# A helical minibinder against A-type ATP synthase subunit F

Let's begin with the surface that the binder covered on its target, A-type ATP synthase subunit F. It was a largely hydrophobic patch of strands and neighbouring loops, flanked by helices. The binder, a 90-residue miniprotein, laid two helices across it and reached its edge with a third.

Here is the target: MEIAVLGNEHFVLGFETAGVRNTFVAEKENINKVFEKVMERKDIGILIMDNKDFELLNERLKEKAMTQVQPTVVVLSYDVSAEENLRLMIKRSLGIDVWERRDVNE

And here is the starting binder: SKEEKVKIILKKILFVVKMLRKSKDKEEKRIIVMILRPFLAQLIEVSDKGDPDLKELIRLMVDLFDNVDKGDNDELFDKIEKLIEKMINN

Predicted starting complex, target first:
Amino acid sequence: MEIAVLGNEHFVLGFETAGVRNTFVAEKENINKVFEKVMERKDIGILIMDNKDFELLNERLKEKAMTQVQPTVVVLSYDVSAEENLRLMIKRSLGIDVWERRDVNE
Amino acid sequence: SKEEKVKIILKKILFVVKMLRKSKDKEEKRIIVMILRPFLAQLIEVSDKGDPDLKELIRLMVDLFDNVDKGDNDELFDKIEKLIEKMINN
């Protein structure tokens, strides 16, 4: 199973630099068709998309992305605080700061 | 339904955890961990926060994220996969 990325040229280039080899360049005009073809690939386990490109998908394909397990669609935000948001959600929901305990040897 | 959403997210997490387990490339592992964090957040958002299986899964997943680049994690992966499979089938 491999990681794939779908998006504009700049988005895809960032992941190519990090070593992702299955890159799919798409624009507003063809993104629904490209997405549908990638979702049919059996050799792709993870499909990475920008949130802006995900929002361009029609409703049927958005629903497919939410429910299909292979490939698993991952919609990224450009917000670098995603890890902090997870830490805060864990702390609020479970009353534990698991990261702080690990880092400070509590 | 919430139960169906929880099970779909759990199935996605299980699938991606299995991909992480098989990965031999350090940069690929870091990308997969980056991907797992938002899935775990989604799971927490839609799940019963009082579920002891959810609490245990979160603890195991954080341990995995901290240790993914360090030695043999087979026992940790076994615990995580078994717990997720239990949660899916309940």

All the structures and binding effects you will meet came from a prediction model, so they are plausible estimates and none was measured. Each trial made one or more substitutions in the best design so far, which I'll call the parent.

## Trial 1: R37K

Under R37K, predicted binding to the target was essentially unaffected. In the binder's second helix, R37 had rested against the target's E83 and L86 and formed a salt bridge with E83. Lysine did all the same things, as you might expect of another long, positively charged side chain. The parent stayed.

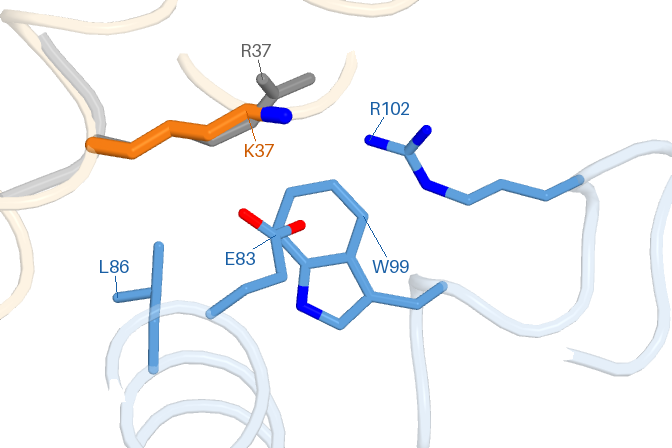
R37K is shown near the target's E83, L86, W99 and R102, with the old side chain gray, the new one orange and target residues blue. Here and below, any dashes link polar atoms that lie close in one sampled model; the text follows the consensus of the predictions, so the two can differ.

## Trial 2: K12N

The K12N variant was predicted to bind far more weakly than the parent, and was dropped. From the binder's first helix, K12 had lain along the target's V69 and T72 and hydrogen-bonded to the backbone of A65 and M66. With asparagine, the model could not place the binder reliably. Presumably this short, neutral side chain could not replace lysine's reach and charged tip.

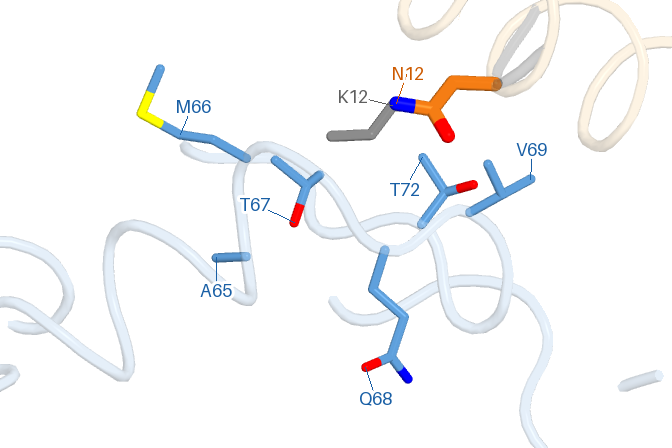
K12N is laid onto the parent's pose, beside target residues including A65, M66, V69 and T72.

## Trial 3: R37I/F39Y

As a result of R37I/F39Y, computed affinity fell sharply, and no trustworthy pose emerged. Isoleucine could not make R37's salt bridge with the target's E83. Tyrosine added a hydroxyl to binder F39, a second-helix residue that had sat against the target's T72 and V74, where a polar group might be costly to bury. Either substitution could have been responsible, and neither was kept.

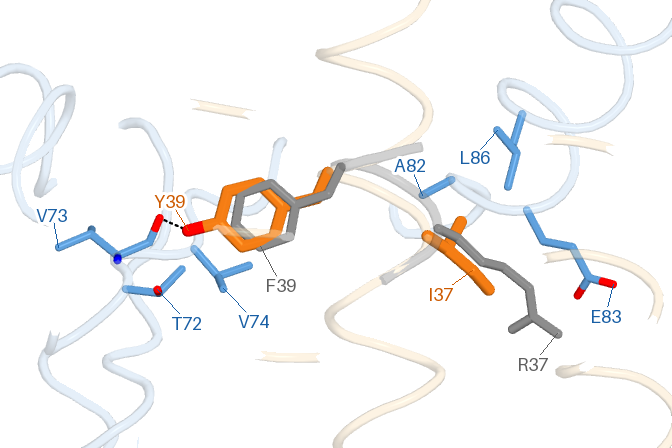
R37I/F39Y is shown with target residues including T72, V74, E83 and L86.

## Trial 4: M19G

Incorporating M19G reduced the predicted affinity. In the binder's first helix, M19 had nestled against the target's M1, G45 and I46, whereas glycine only grazed M1. The likely cost was the lost hydrophobic packing, perhaps compounded by glycine's tendency to loosen a helix. Methionine stayed.

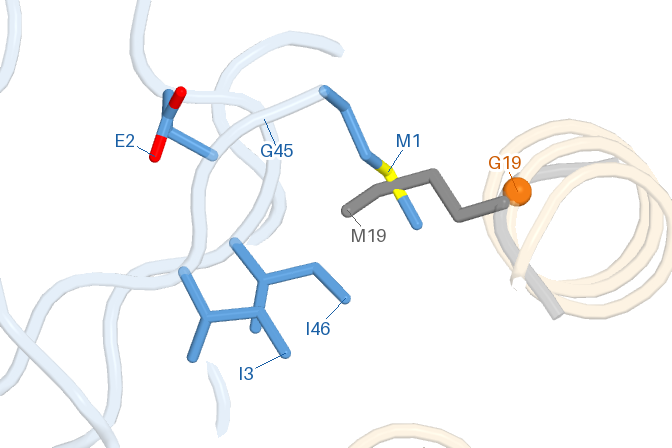
M19G is shown with the target's M1, E2, I3, G45 and I46.

## Trial 5: K12E

When K12E was made in this binder, modelled binding went down, so lysine was retained. Glutamate gave up the hydrogen bonds to the backbone of the target's A65 and M66, instead touching M1 and I46 and hydrogen-bonding to T72. The binder also moved: its I8 traded target T67 for V69, its F15 left G45 and V69, and both its F15 and M19 reached target I3.

Backbone carbonyls need a hydrogen-bond donor, which a charged glutamate cannot supply. The new contacts apparently did not compensate.

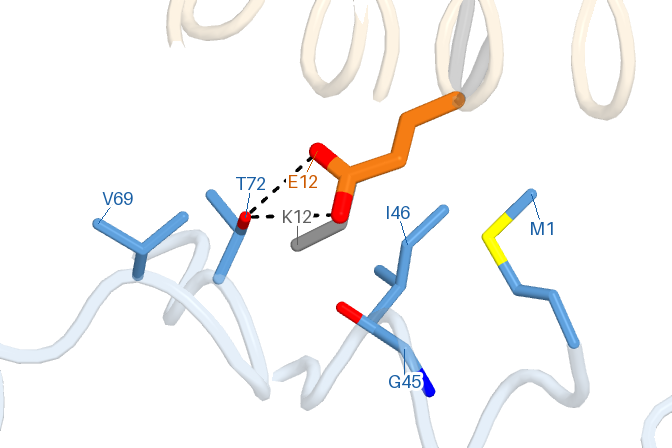
K12E is shown with the parent laid onto the new pose, near the target's M1, G45, I46, V69 and T72.

## Trial 6: V16N/F39Y

Under V16N/F39Y, predicted binding was far worse, with no dependable placement of the binder. Its first-helix V16 had pressed against the target's I46 and T72, and its F39 against T72 and V74. Both substitutions brought polar groups into this mostly nonpolar area, and both were discarded. F39Y had now featured in two steep declines, which made it a suspect, but it was never tested alone.

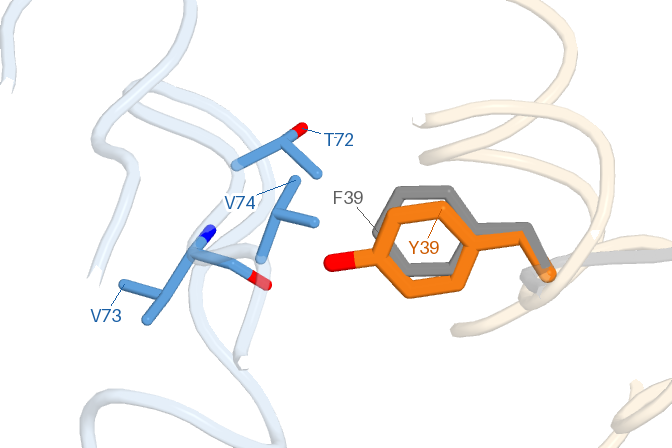
F39Y is laid onto the parent's pose, beside the target's T72, V73 and V74.

## Trial 7: F15N/D66K

The F15N/D66K variant was expected to bind more strongly than the parent, and took its place. In the binder's first helix, F15 had covered the target's M1, G45, V69 and Q70. Asparagine still touched V69, and added hydrogen bonds to T72 and to the backbone of G45 and V69.

In the third helix, binder D66 had brushed the target's R102, and lysine brushed V98 instead. Binder V62 also lost contact with target W99. It is tempting to credit asparagine, whose amide suits exposed loop backbone, but the substitutions came together and we cannot separate them.

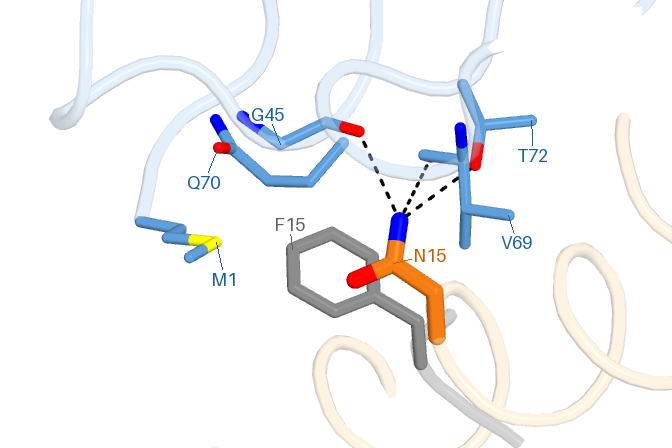
F15N is shown with the target's M1, G45, V69, Q70 and T72.

## Trial 8: I44P

As a result of I44P, predicted affinity increased, and proline was carried forward. In this parent, I44 of the binder's second helix had leaned on the target's M89. Proline made no consistent contact, and the binder shifted. Proline can bend a helix and may have changed how this one sat, but the contacts do not explain the gain.

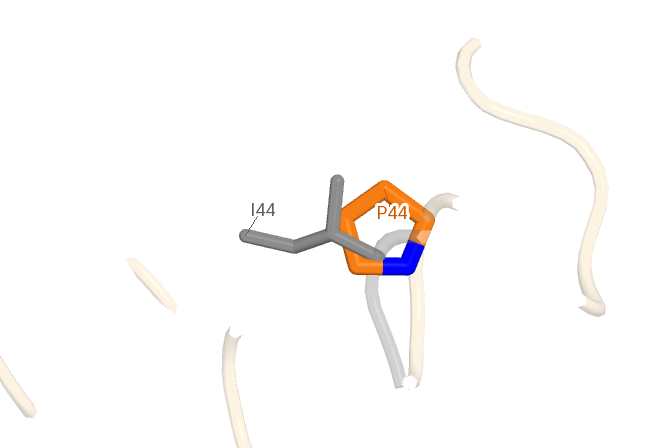
I44P is shown with the parent laid onto the new pose, with no target residue close enough to be drawn.

## Trial 9: E27F

Incorporating E27F did not appreciably alter the computed affinity, so the parent stood. Binder E27, in the second helix, had only skimmed the target's A18. Although the pose moved, phenylalanine did no more than that. A large hydrophobic ring presumably had little to offer so far out on the rim.

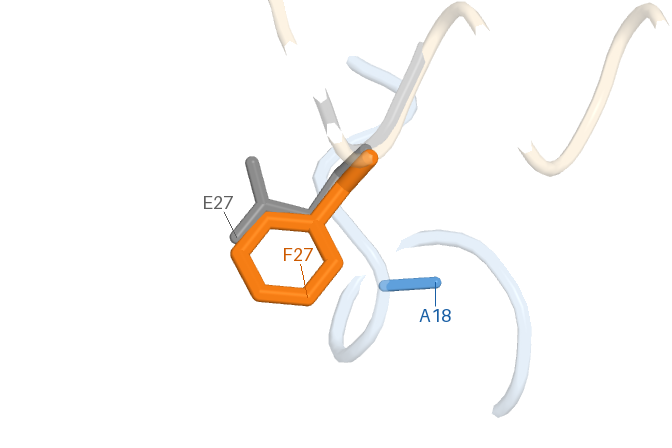
E27F is shown with the parent laid onto the new pose, near the target's A18.

## Trial 10: I32H

With I32H in the binder, predicted binding went down steeply. In the second helix, I32 had met I3 on a target strand. Histidine still touched I3, but the pose shifted. A polar, flat ring may have fitted poorly against that aliphatic surface, though the contact alone does not account for so large a loss. Isoleucine stayed.

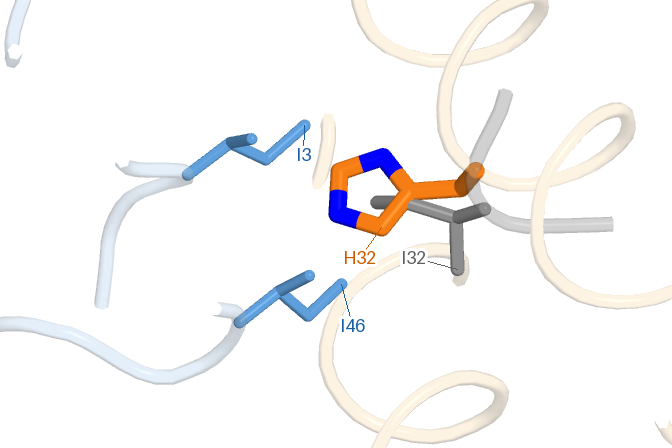
I32H is shown with the target's I3 and I46.

## Trial 11: F39I

Under F39I, modelled binding was better, and this variant became the parent. Binder F39 had touched the target's T72 and V74, while isoleucine kept only V74. Notice what happened elsewhere as the binder resettled: its M34 met the target's F15, its A41 met L86, and its I58 met I90. A smaller side chain, still nonpolar, may have let the helices seat more snugly.

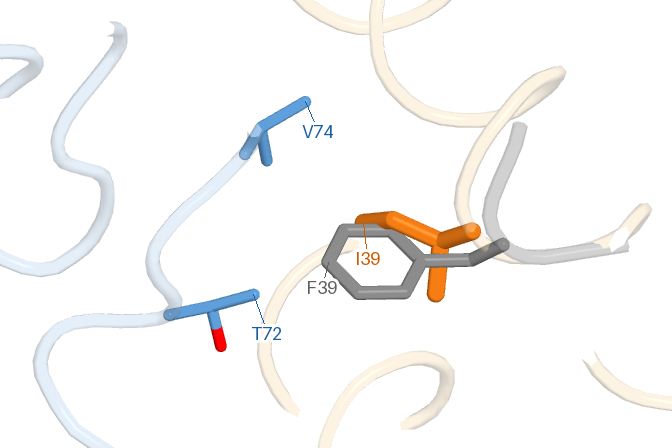
F39I is shown with the parent laid onto the new pose, beside the target's T72 and V74.

## Trial 12: A41S

The A41S variant showed predicted binding on par with the parent, and was not adopted. In the binder's second helix, A41 had rested on the target's L86, but the more polar serine found no stable partner. The pose shifted, separating binder P44 from target M89, which it touched in this parent, and binder I58 from I90. These contacts seemingly mattered little, which cautions against crediting them for the gain from F39I.

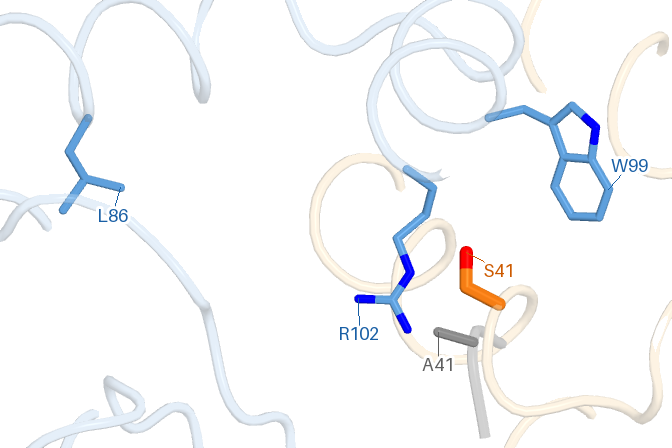
A41S is shown with the target's L86, W99 and R102.

## Trial 13: N15H

As a result of N15H, expected affinity held about level. Binder N15 had hydrogen-bonded to the target's T72 and the backbone of G45 and V69. Histidine preserved the bond to G45 and laid its ring against G45, V69 and Q70. Packing plausibly made up for the lost hydrogen bonds. Asparagine remained in the parent.

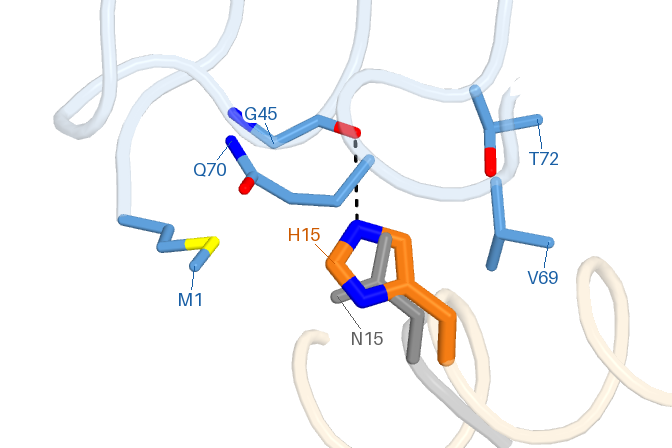
N15H is shown with the target's M1, G45, V69, Q70 and T72.

## Trial 14: K49M

Incorporating K49M left the predicted affinity much as it was. From a binder loop, K49 had made only glancing contact with the target's M89, and methionine settled against it more fully. That extra hydrophobic contact was probably too peripheral to matter, and lysine was kept.

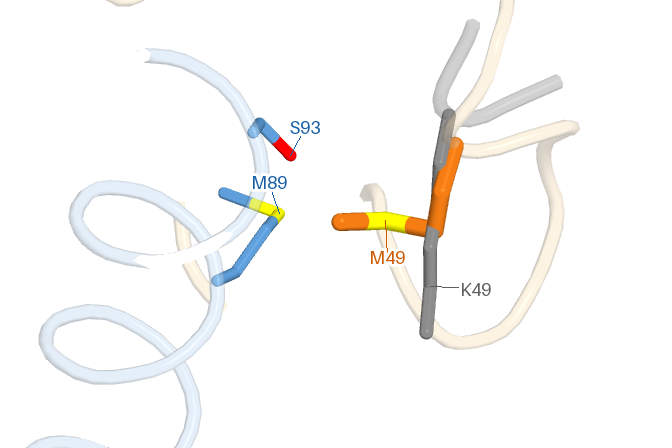
K49M is shown with the target's M89 and S93.

## Trial 15: A41S/P44I

When A41S/P44I was made, computed binding stayed put, as did the parent. Serine only brushed the target's L86 and M89, where alanine had rested on L86. The restored isoleucine reached both M89 and I90, where proline had touched M89, and binder R37 gained contact with L86. Since A41S alone had also been neutral, proline no longer seemed essential in this background.

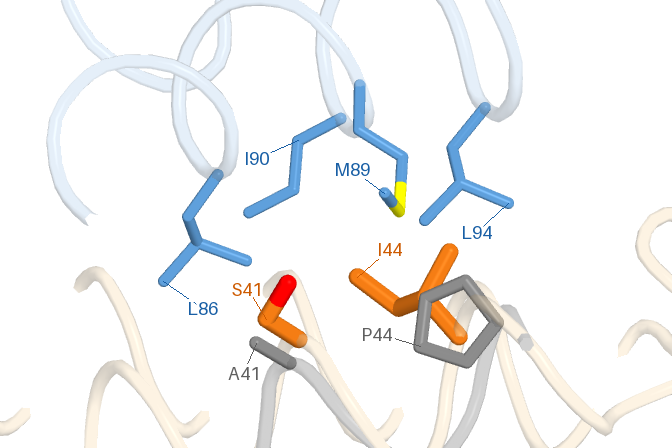
A41S/P44I is shown with the target's L86, M89, I90 and L94.

## Trial 16: K12R

Under K12R, predicted binding was worse, and lysine again stayed. Like binder K12, arginine touched the target's V69 and T72 and hydrogen-bonded to the backbone of A65. But it bonded to the backbone of Q68 in place of M66, which it now merely rested against. Positive charge was apparently not enough. Taken with asparagine and glutamate, this suggested a site suited to lysine's particular length and compact tip.

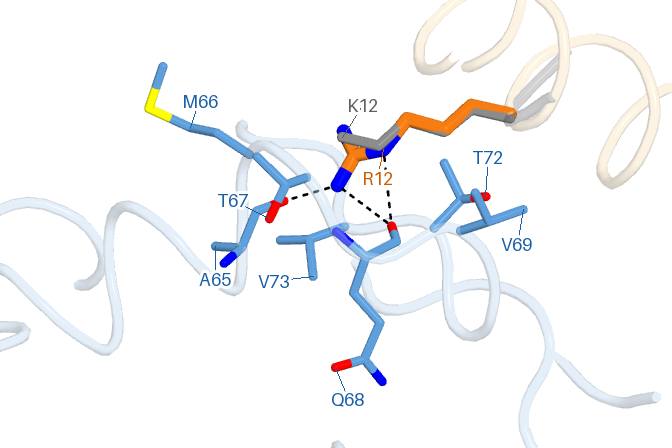
K12R is shown with target residues including A65, M66, Q68, V69 and T72.

## What this target wants from a binder

The best design overall came from trial 11 and carried F15N/F39I/I44P/D66K. It was predicted to bind far better than the starting binder, with a confidently modelled interface.

Here is its sequence: SKEEKVKIILKKILNVVKMLRKSKDKEEKRIIVMILRPILAQLPEVSDKGDPDLKELIRLMVDLFKNVDKGDNDELFDKIEKLIEKMINN

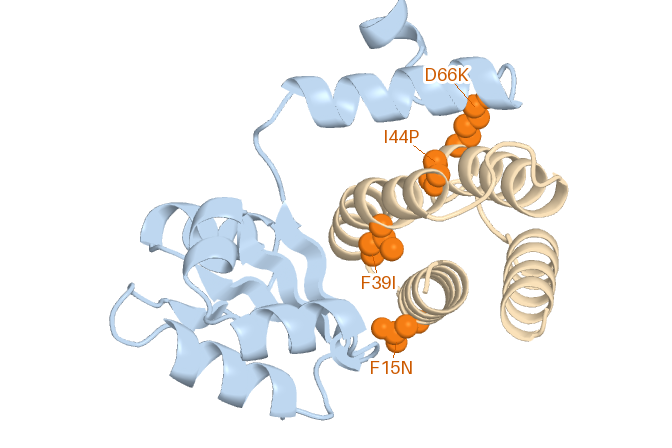
The whole final complex is shown with the target pale blue, the binder pale orange and the side chains that differ from the start as orange spheres.

So what did the predictions favor? On the binder's first helix, they favored lysine at 12, reaching the backbone of the target's A65 and M66, and asparagine or histidine at 15, hydrogen-bonding to the backbone of G45. Beside these polar anchors, binder V16 and M19 supplied nonpolar cover for target I46.

On the second helix, they favored aliphatic side chains against the target's strands, with I32 on I3 and isoleucine preferred to phenylalanine at 39, on V74. Binder I31 and I35 shared this surface but were never varied. Binder positions 27, 41 and 49 tolerated the substitutions tried, as did 37 with lysine, while proline's advantage at 44 seemed to depend on context.

The predictions argued against replacing binder K12, even with arginine, against stripping the side chain from M19, and against histidine at 32. Polar groups at 16 and 39, and isoleucine at 37, also deserved caution, although those were only tested in pairs.